Designing a minibinder against the ADP-ribose pyrophosphatase YjhB

Our target was the ADP-ribose pyrophosphatase YjhB, a NUDIX-family protein from Intrasporangiaceae.

Target sequence: MPTPADDADTADTDVGVEVVHRRAVRVVLLDERDHVLMIHGCDPRNPERTYWYSLGGGVEEGEDTREAAVREVWEETGLRLAPEELVGPLREDVVVFPFDGRQIHQEQVFFGARTTRFEAAPAAFEELEELSTITIDWLPGRALGQVAETVFPEFLAELVEDLVAREAATSAPTSQNWL

Starting binder sequence: DDDDDEDRLWAYFLLFMGEARELKHDGDPAIRALVRDKSRAYVRAAREGDLDVEALEAFFRAFFAELREARRRR

This is the structural model for those sequences.
Amino acid sequence: MPTPADDADTADTDVGVEVVHRRAVRVVLLDERDHVLMIHGCDPRNPERTYWYSLGGGVEEGEDTREAAVREVWEETGLRLAPEELVGPLREDVVVFPFDGRQIHQEQVFFGARTTRFEAAPAAFEELEELSTITIDWLPGRALGQVAETVFPEFLAELVEDLVAREAATSAPTSQNWL
Amino acid sequence: DDDDDEDRLWAYFLLFMGEARELKHDGDPAIRALVRDKSRAYVRAAREGDLDVEALEAFFRAFFAELREARRRR
């Protein structure tokens, strides 16, 4: 989600810098047309400044990453998934970015999921989330590179392609060698 | 200049929103309360339009300092 993550892929922890560790999950949720569900956000103070970002959020104490992913999808969209419906991880990263005299070390795990298209409605937004959310809507996976606004993560199109490719592999015969 | 200020405030907002989103369900009730209280303060500032650039930067710096202090008590 945060913009500095791409610049922070190569970690170099400086002596004396406070390090903050946290874990997050992200979910690439596709409908039957390979459209991905995204949150369209803004800064409420400057609402012309907008961006799109993936479903997800922080992992709670005692929660594994699949449990967190299912919880975040429900909170943000109202959709209930079972952990077994998640595909992946599609990607696992540790991102390091500096801020205000600290370094943030964030583990991120990306999952995929498939659903039938629906109108997303947040189940558990607080006031900041409500005010900072323009809409929660579907973007065509193939058109992500053509979106003029900032889209997080930058590699989202690659994750969509990976999810689709994994589904094609599970639907095909295991190999031609049985012929 | 004004464009540089807005870019700094945008970067602060993205980090603030990221922390608020990640810590919404933190196990520590003090951290949850801090995030909730600061989120409400930011919403009020956005609605009223009263804070200048320096006050907004101070708001964000205060949030991160308070968050750091709350984490130390854990």

Every structure here was modelled, and whether a change helped or hurt binding was likewise computed, never checked by measurement.

The first variant carried F64L, R71K and R72D, all on the binder's helix 3. With these installed, the binder was predicted to prove inferior, and the starting design stayed the working design. L64 still packed on the target's F99, and K71 stayed near the target's R22, positive beside positive. D72 gained a salt bridge to the target's R102 but also sat near its E18, a like-charge pairing that may have offset the gain.

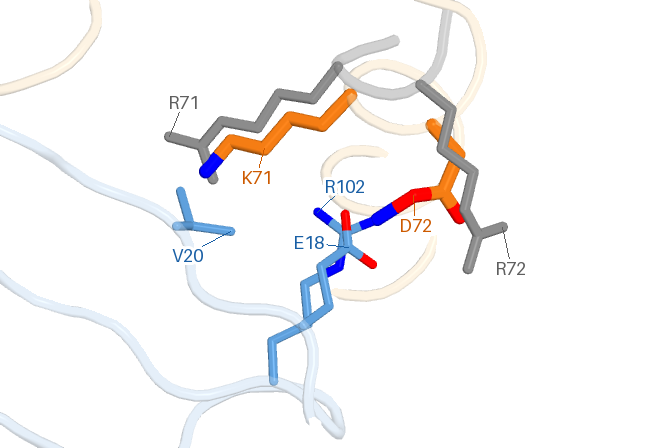
R71K and R72D with the target's E18, V20 and R102; the old side chains are gray, the new ones orange and the target's residues blue. Dashes in these pictures mark polar contacts in a single prediction; the description keeps to bonds found in a majority of the models.

Next came F59A and A70R, also on helix 3. The predicted binding verdict was unfavorable, and the working design was kept. Neither position held a steady target contact before or after. Elsewhere, M17 lost its packing on the target's E129, and K24 lost a hydrogen bond to the backbone of A124. Why edits at two such quiet positions should cost anything, the contacts don't really explain.

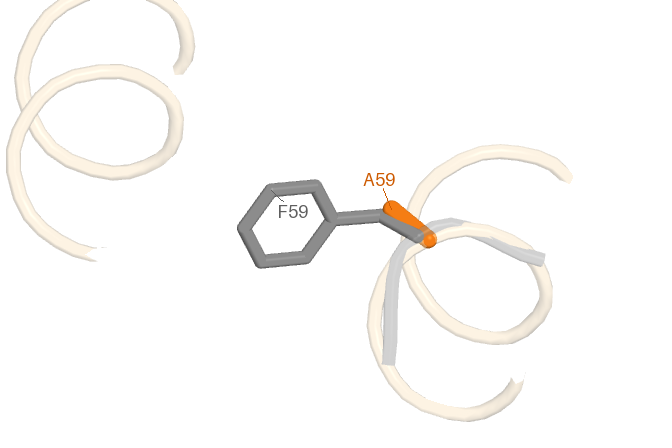
F59A on helix 3, where no target residue is close enough to be drawn.

The third variant combined E6Y and L9R on helix 1 with R61Y on helix 3. Its predicted binding trailed that of the working design by a wide margin, so nothing was carried forward. E6 had formed a salt bridge with the target's R45, L9 had packed on that same arginine, and R61 had paired with D100. The model found no dependable placement for the variant, so its new contacts can't be read. Removing a negative charge and adding a positive one beside R45 probably hurt, though the three edits can't be separated.

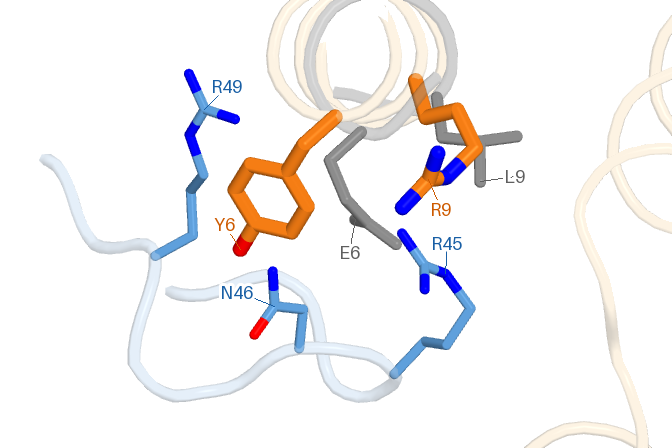
E6Y and L9R, with the variant laid onto the earlier design's pose, near the target's R45, N46 and R49.

Then E22G on helix 1 and E57L on helix 3. Together they appeared, by prediction, to have essentially no effect on binding, and the working design was unchanged. E22 had bridged to the target's R26 and hydrogen-bonded to the backbone of G58; G22 kept only a faint touch on the G57–V59 stretch. Residue 57 met nothing either way. Y12 picked up a hydrogen bond to the target's D100, which may have helped balance the loss.

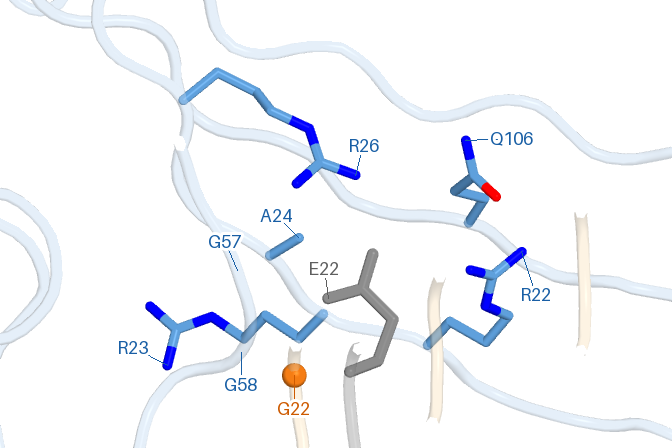
E22G with the target's R22, R23, A24, R26, G57, G58 and Q106.

D7E and E19K followed, both on helix 1. With them in place, the binder was expected to be inferior, and the working design stood. E7 kept the salt bridge to the target's R49. E19 had been paired with the target's R22, whereas K19 made only slight contact there. Swapping an attraction for a like-charge encounter is a plausible reason for the loss, even though R21 gained a salt bridge with the target's E129.

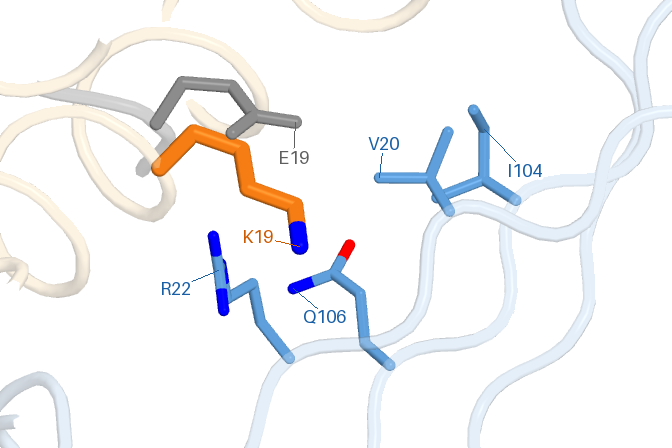
E19K with the target's V20, R22, I104 and Q106.

The next pair was W10R on helix 1 and A46E on helix 2. The predicted verdict was strongly unfavorable, and neither replacement was kept. W10 had packed on the target's D43, R49 and Y51; A46 had packed on P44 and R45. No trustworthy pose came back. An arginine at 10 gives up a broad aromatic surface and brings positive charge toward R49, which probably didn't help, but A46E may share the blame.

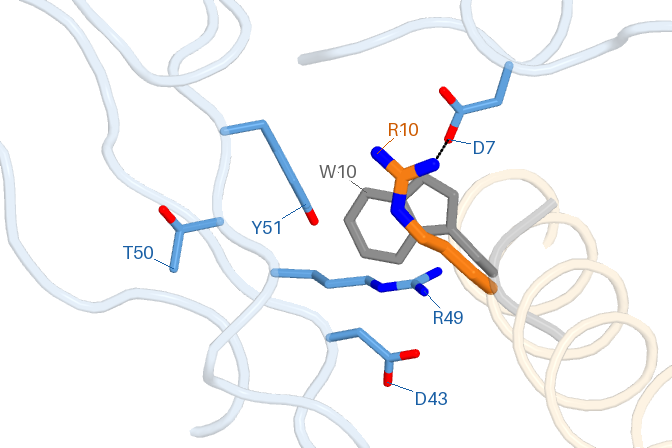
W10R with the target's D7, D43, R49, T50 and Y51.

A46E then returned, this time with F13A on helix 1. Predicted binding by this variant fell far behind that of the working design, which remained in place. F13 had packed on the target's C42, D43, P44 and Y51, and alanine is too small to fill that space. Again the model gave no reliable pose. A46E was common to both of these variants, so neither one isolates its effect.

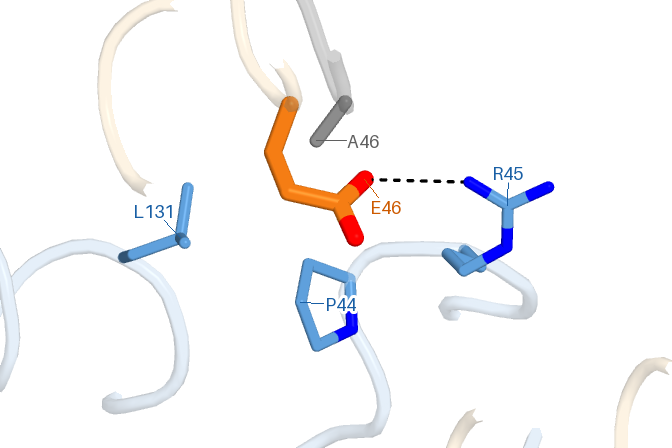
A46E with the target's P44, R45 and L131.

After that came F13I and R21P on helix 1, with F64K on helix 3. These appeared, in the computation, to impair binding severely, and the working design carried on. R21 had bridged to the target's E76 and hydrogen-bonded to the backbone of S54 and G56. Proline can do neither, and it tends to disrupt a helix. That is a likely contributor, but the pose was unreliable and the other two edits also altered contact residues.

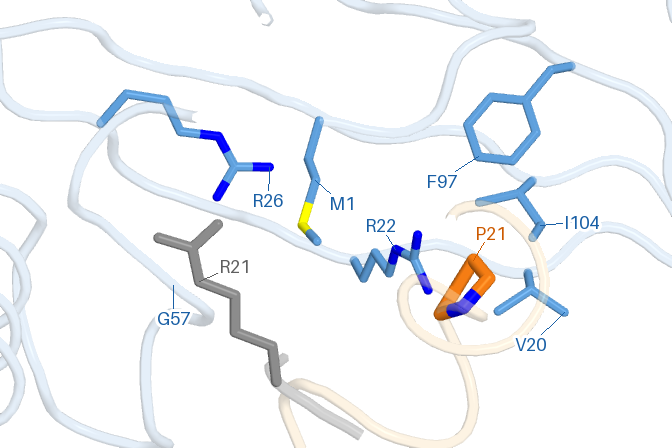
R21P, with the variant laid onto the earlier design's pose, near the target's M1, V20, R22, R26, G57, F97 and I104.

Next were L56S and R71Y, both on helix 3. With them installed, the binder was predicted to be far superior, and this became the new working design. R71 had sat close to the target's R22 and R102, like charge facing like. Y71 instead packed on V20 and F99, hydrogen-bonded to R22, and made a backbone hydrogen bond to R102. S56 traded packing on R45 for a hydrogen bond to it. Relief of the charge clash at 71 is an attractive explanation, though the pair was never split.

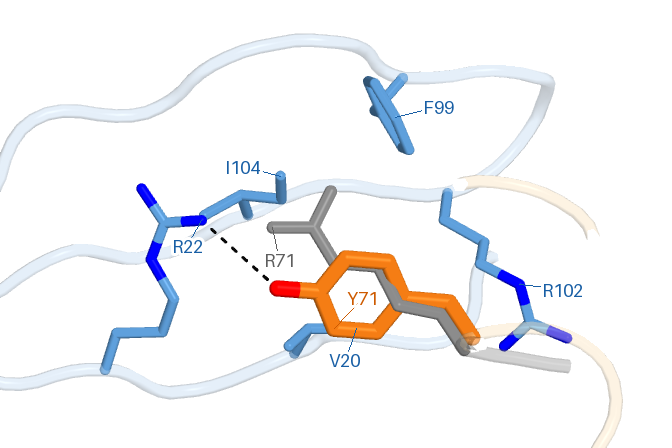
R71Y, with the old binder laid onto the new pose, near the target's V20, R22, F99, R102 and I104.

On that design, the next variant had K24Q on helix 1, A46D on helix 2 and R68M on helix 3. The predicted verdict was unfavorable, and the working design held. K24 had salt bridges to the target's E75 and E129; Q24, without a charge, kept a hydrogen bond to E129. D46 still packed on P44. R68 had packed on F99 and D100, while M68 only grazed R102. Losing the lysine's charge probably mattered.

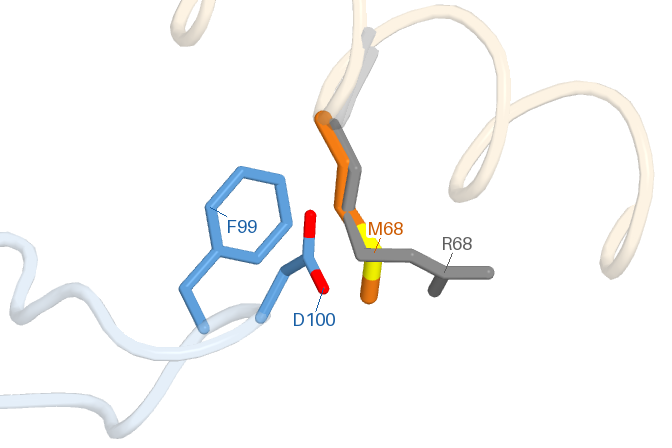
R68M with the target's F99 and D100.

F13Y and L23I came next, both on helix 1. Predicted binding trailed the working design's by a wide margin, so both were dropped. Y13 gained a hydrogen bond to the backbone of the target's C42 and kept its packing on D43 and P44, but lost Y51. I23 lost its predecessor's packing on R22, and Y71 lost its hydrogen bond to that arginine. The drop may reflect these losses together.

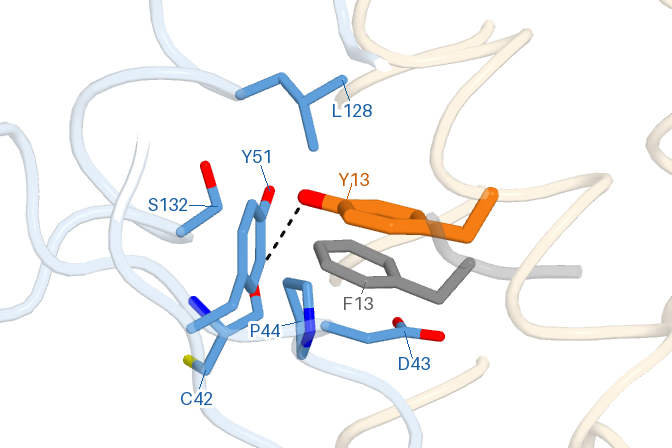
F13Y with the target's C42, D43, P44, Y51, L128 and S132.

The following variant joined A46G on helix 2, L51Y in a loop and L67M on helix 3. It appeared, by prediction, to impair binding, and the working design was retained. G46 had little left to offer P44. Y51 still packed on the target's R45, but the backbone hydrogen bond there was gone, as was the salt bridge from E6 to R45. M67 stayed on F99. Weakened hold on R45 is a reasonable inference.

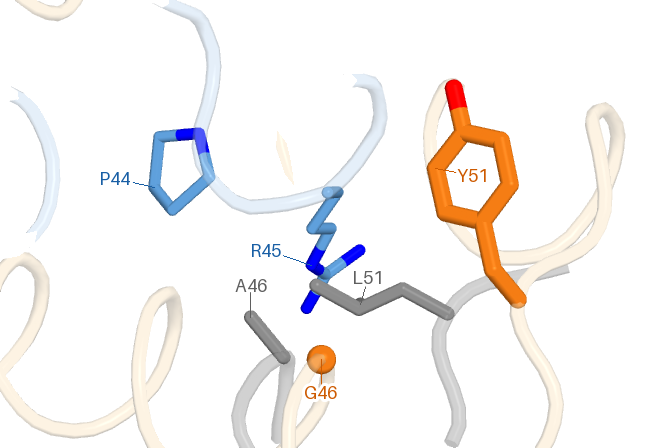
L51Y and A46G with the target's P44 and R45.

L14I, A20L and R21Q were then combined on helix 1. With them in place, the binder was predicted to be much inferior, and none was kept. I14 held its packing on the target's Y51 and F152, and L20 packed on L128. But Q21 lost the salt bridge to E76 and the hydrogen bonds to the backbone of S54 and G56, gaining one to E129. An uncharged side chain can't replace arginine's salt bridge, which probably contributed.

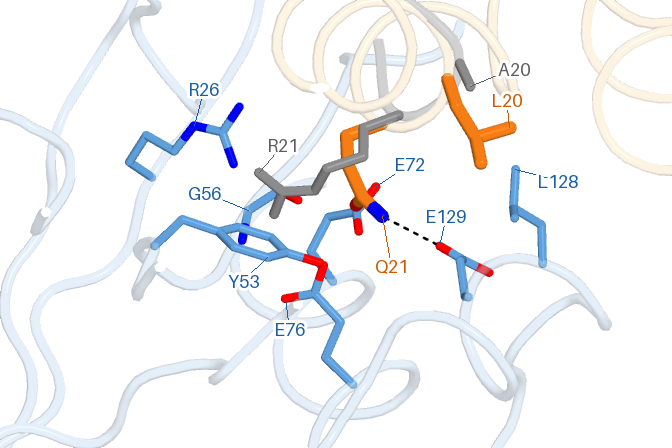
R21Q and A20L with the target's R26, Y53, G56, E72, E76, L128 and E129.

W10F and G18F followed, again on helix 1. The predicted verdict was favorable, and both replacements entered the working design. F10 kept its packing on the target's D43, R49 and Y51, giving up T50. Glycine at 18 had touched nothing steadily; F18 packed on M1, P2, Y53 and F152. That new greasy, aromatic surface is the likeliest source of the gain, though W10F came with it.

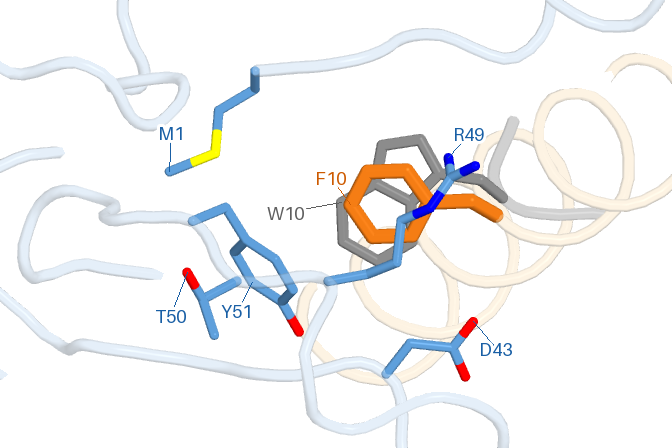
W10F with the target's M1, D43, R49, T50 and Y51.

Next came D1G at the binder's start, with F13W and E22D on helix 1. Predicted binding surpassed that of the working design, and all three were carried forward. W13 kept D43, P44 and Y51, added packing on L128 and S132, and hydrogen-bonded to Y51 and to the backbone of C42. D22 kept its salt bridge to R26 and added a hydrogen bond to Q106. Residue 1 touched nothing steadily. The larger ring at 13 probably helped.

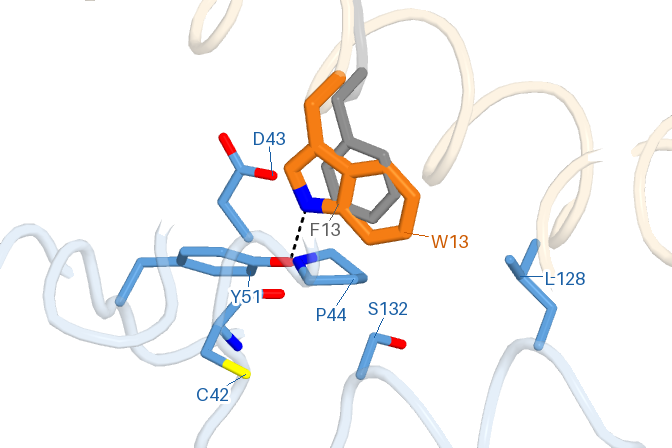
F13W with the target's C42, D43, P44, Y51, L128 and S132.

Then L9F and K24Y, both on helix 1. Together they appeared, in prediction, to impair binding badly, and the working design was left alone. F9 packed on the target's D43 as well as R45. Y24 packed on E126 but lost the lysine's salt bridge to E129, and M17 lost its packing on Y51 and Y53. Loss of positive charge beside an acidic patch is the plainest suspect.

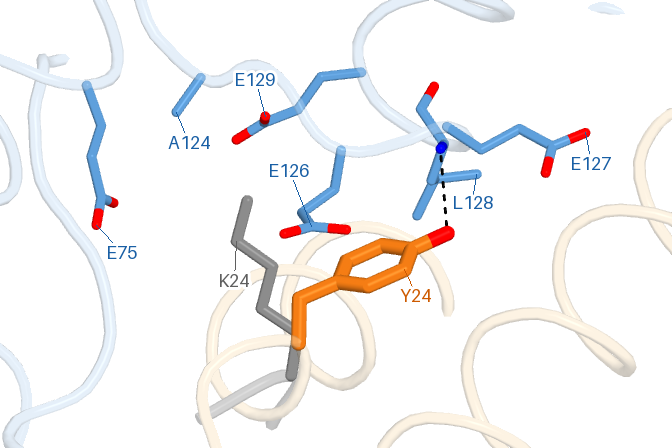
K24Y with the target's E75, A124, E126, E127, L128 and E129.

That left the variant with D1G, F13W and E22D as the overall best, also carrying L56S, R71Y, W10F and G18F. It was predicted to bind far better than the starting design.

Final binder sequence: GDDDDEDRLFAYWLLFMFEARDLKHDGDPAIRALVRDKSRAYVRAAREGDLDVEASEAFFRAFFAELREAYRRR

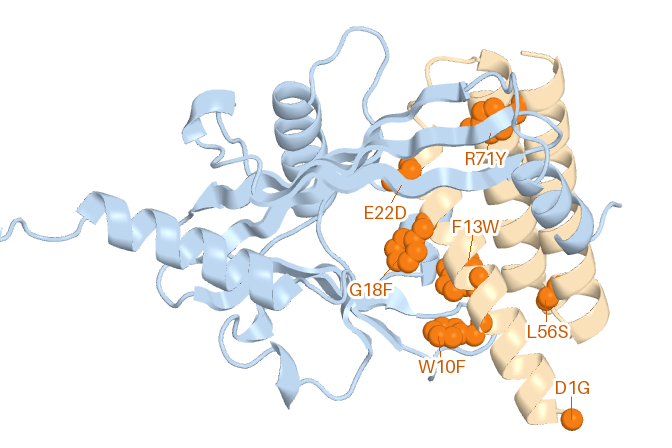
The whole final complex, with the target pale blue, the binder pale orange, and the side chains that differ from the start shown as orange spheres.

So what does this target seem to want? The predictions favor a helix 1 with large aromatics at 10, 13 and 18, lying against the target's Y51, Y53 and P44. At 13, tryptophan came with a gain, while alanine, isoleucine and tyrosine all sat in variants that lost heavily. They also favor keeping arginine at 21 and lysine at 24, facing the target's glutamates: every replacement tried at either position came in a losing set. Acids at 6, 7 and 19 suit the target's arginines, R45, R49 and R22. An acid at 22 pairs with R26, though glycine there, alongside E57L, cost nothing overall. On helix 3, tyrosine at 71 looks better suited than a positive charge between R22 and R102. What to avoid, on this evidence, is added positive charge near those arginines, proline at 21, and changes to the small alanine at 46, where glutamate, aspartate and glycine all appeared in losing variants. Most edits traveled in company, so these are leanings, not isolated effects.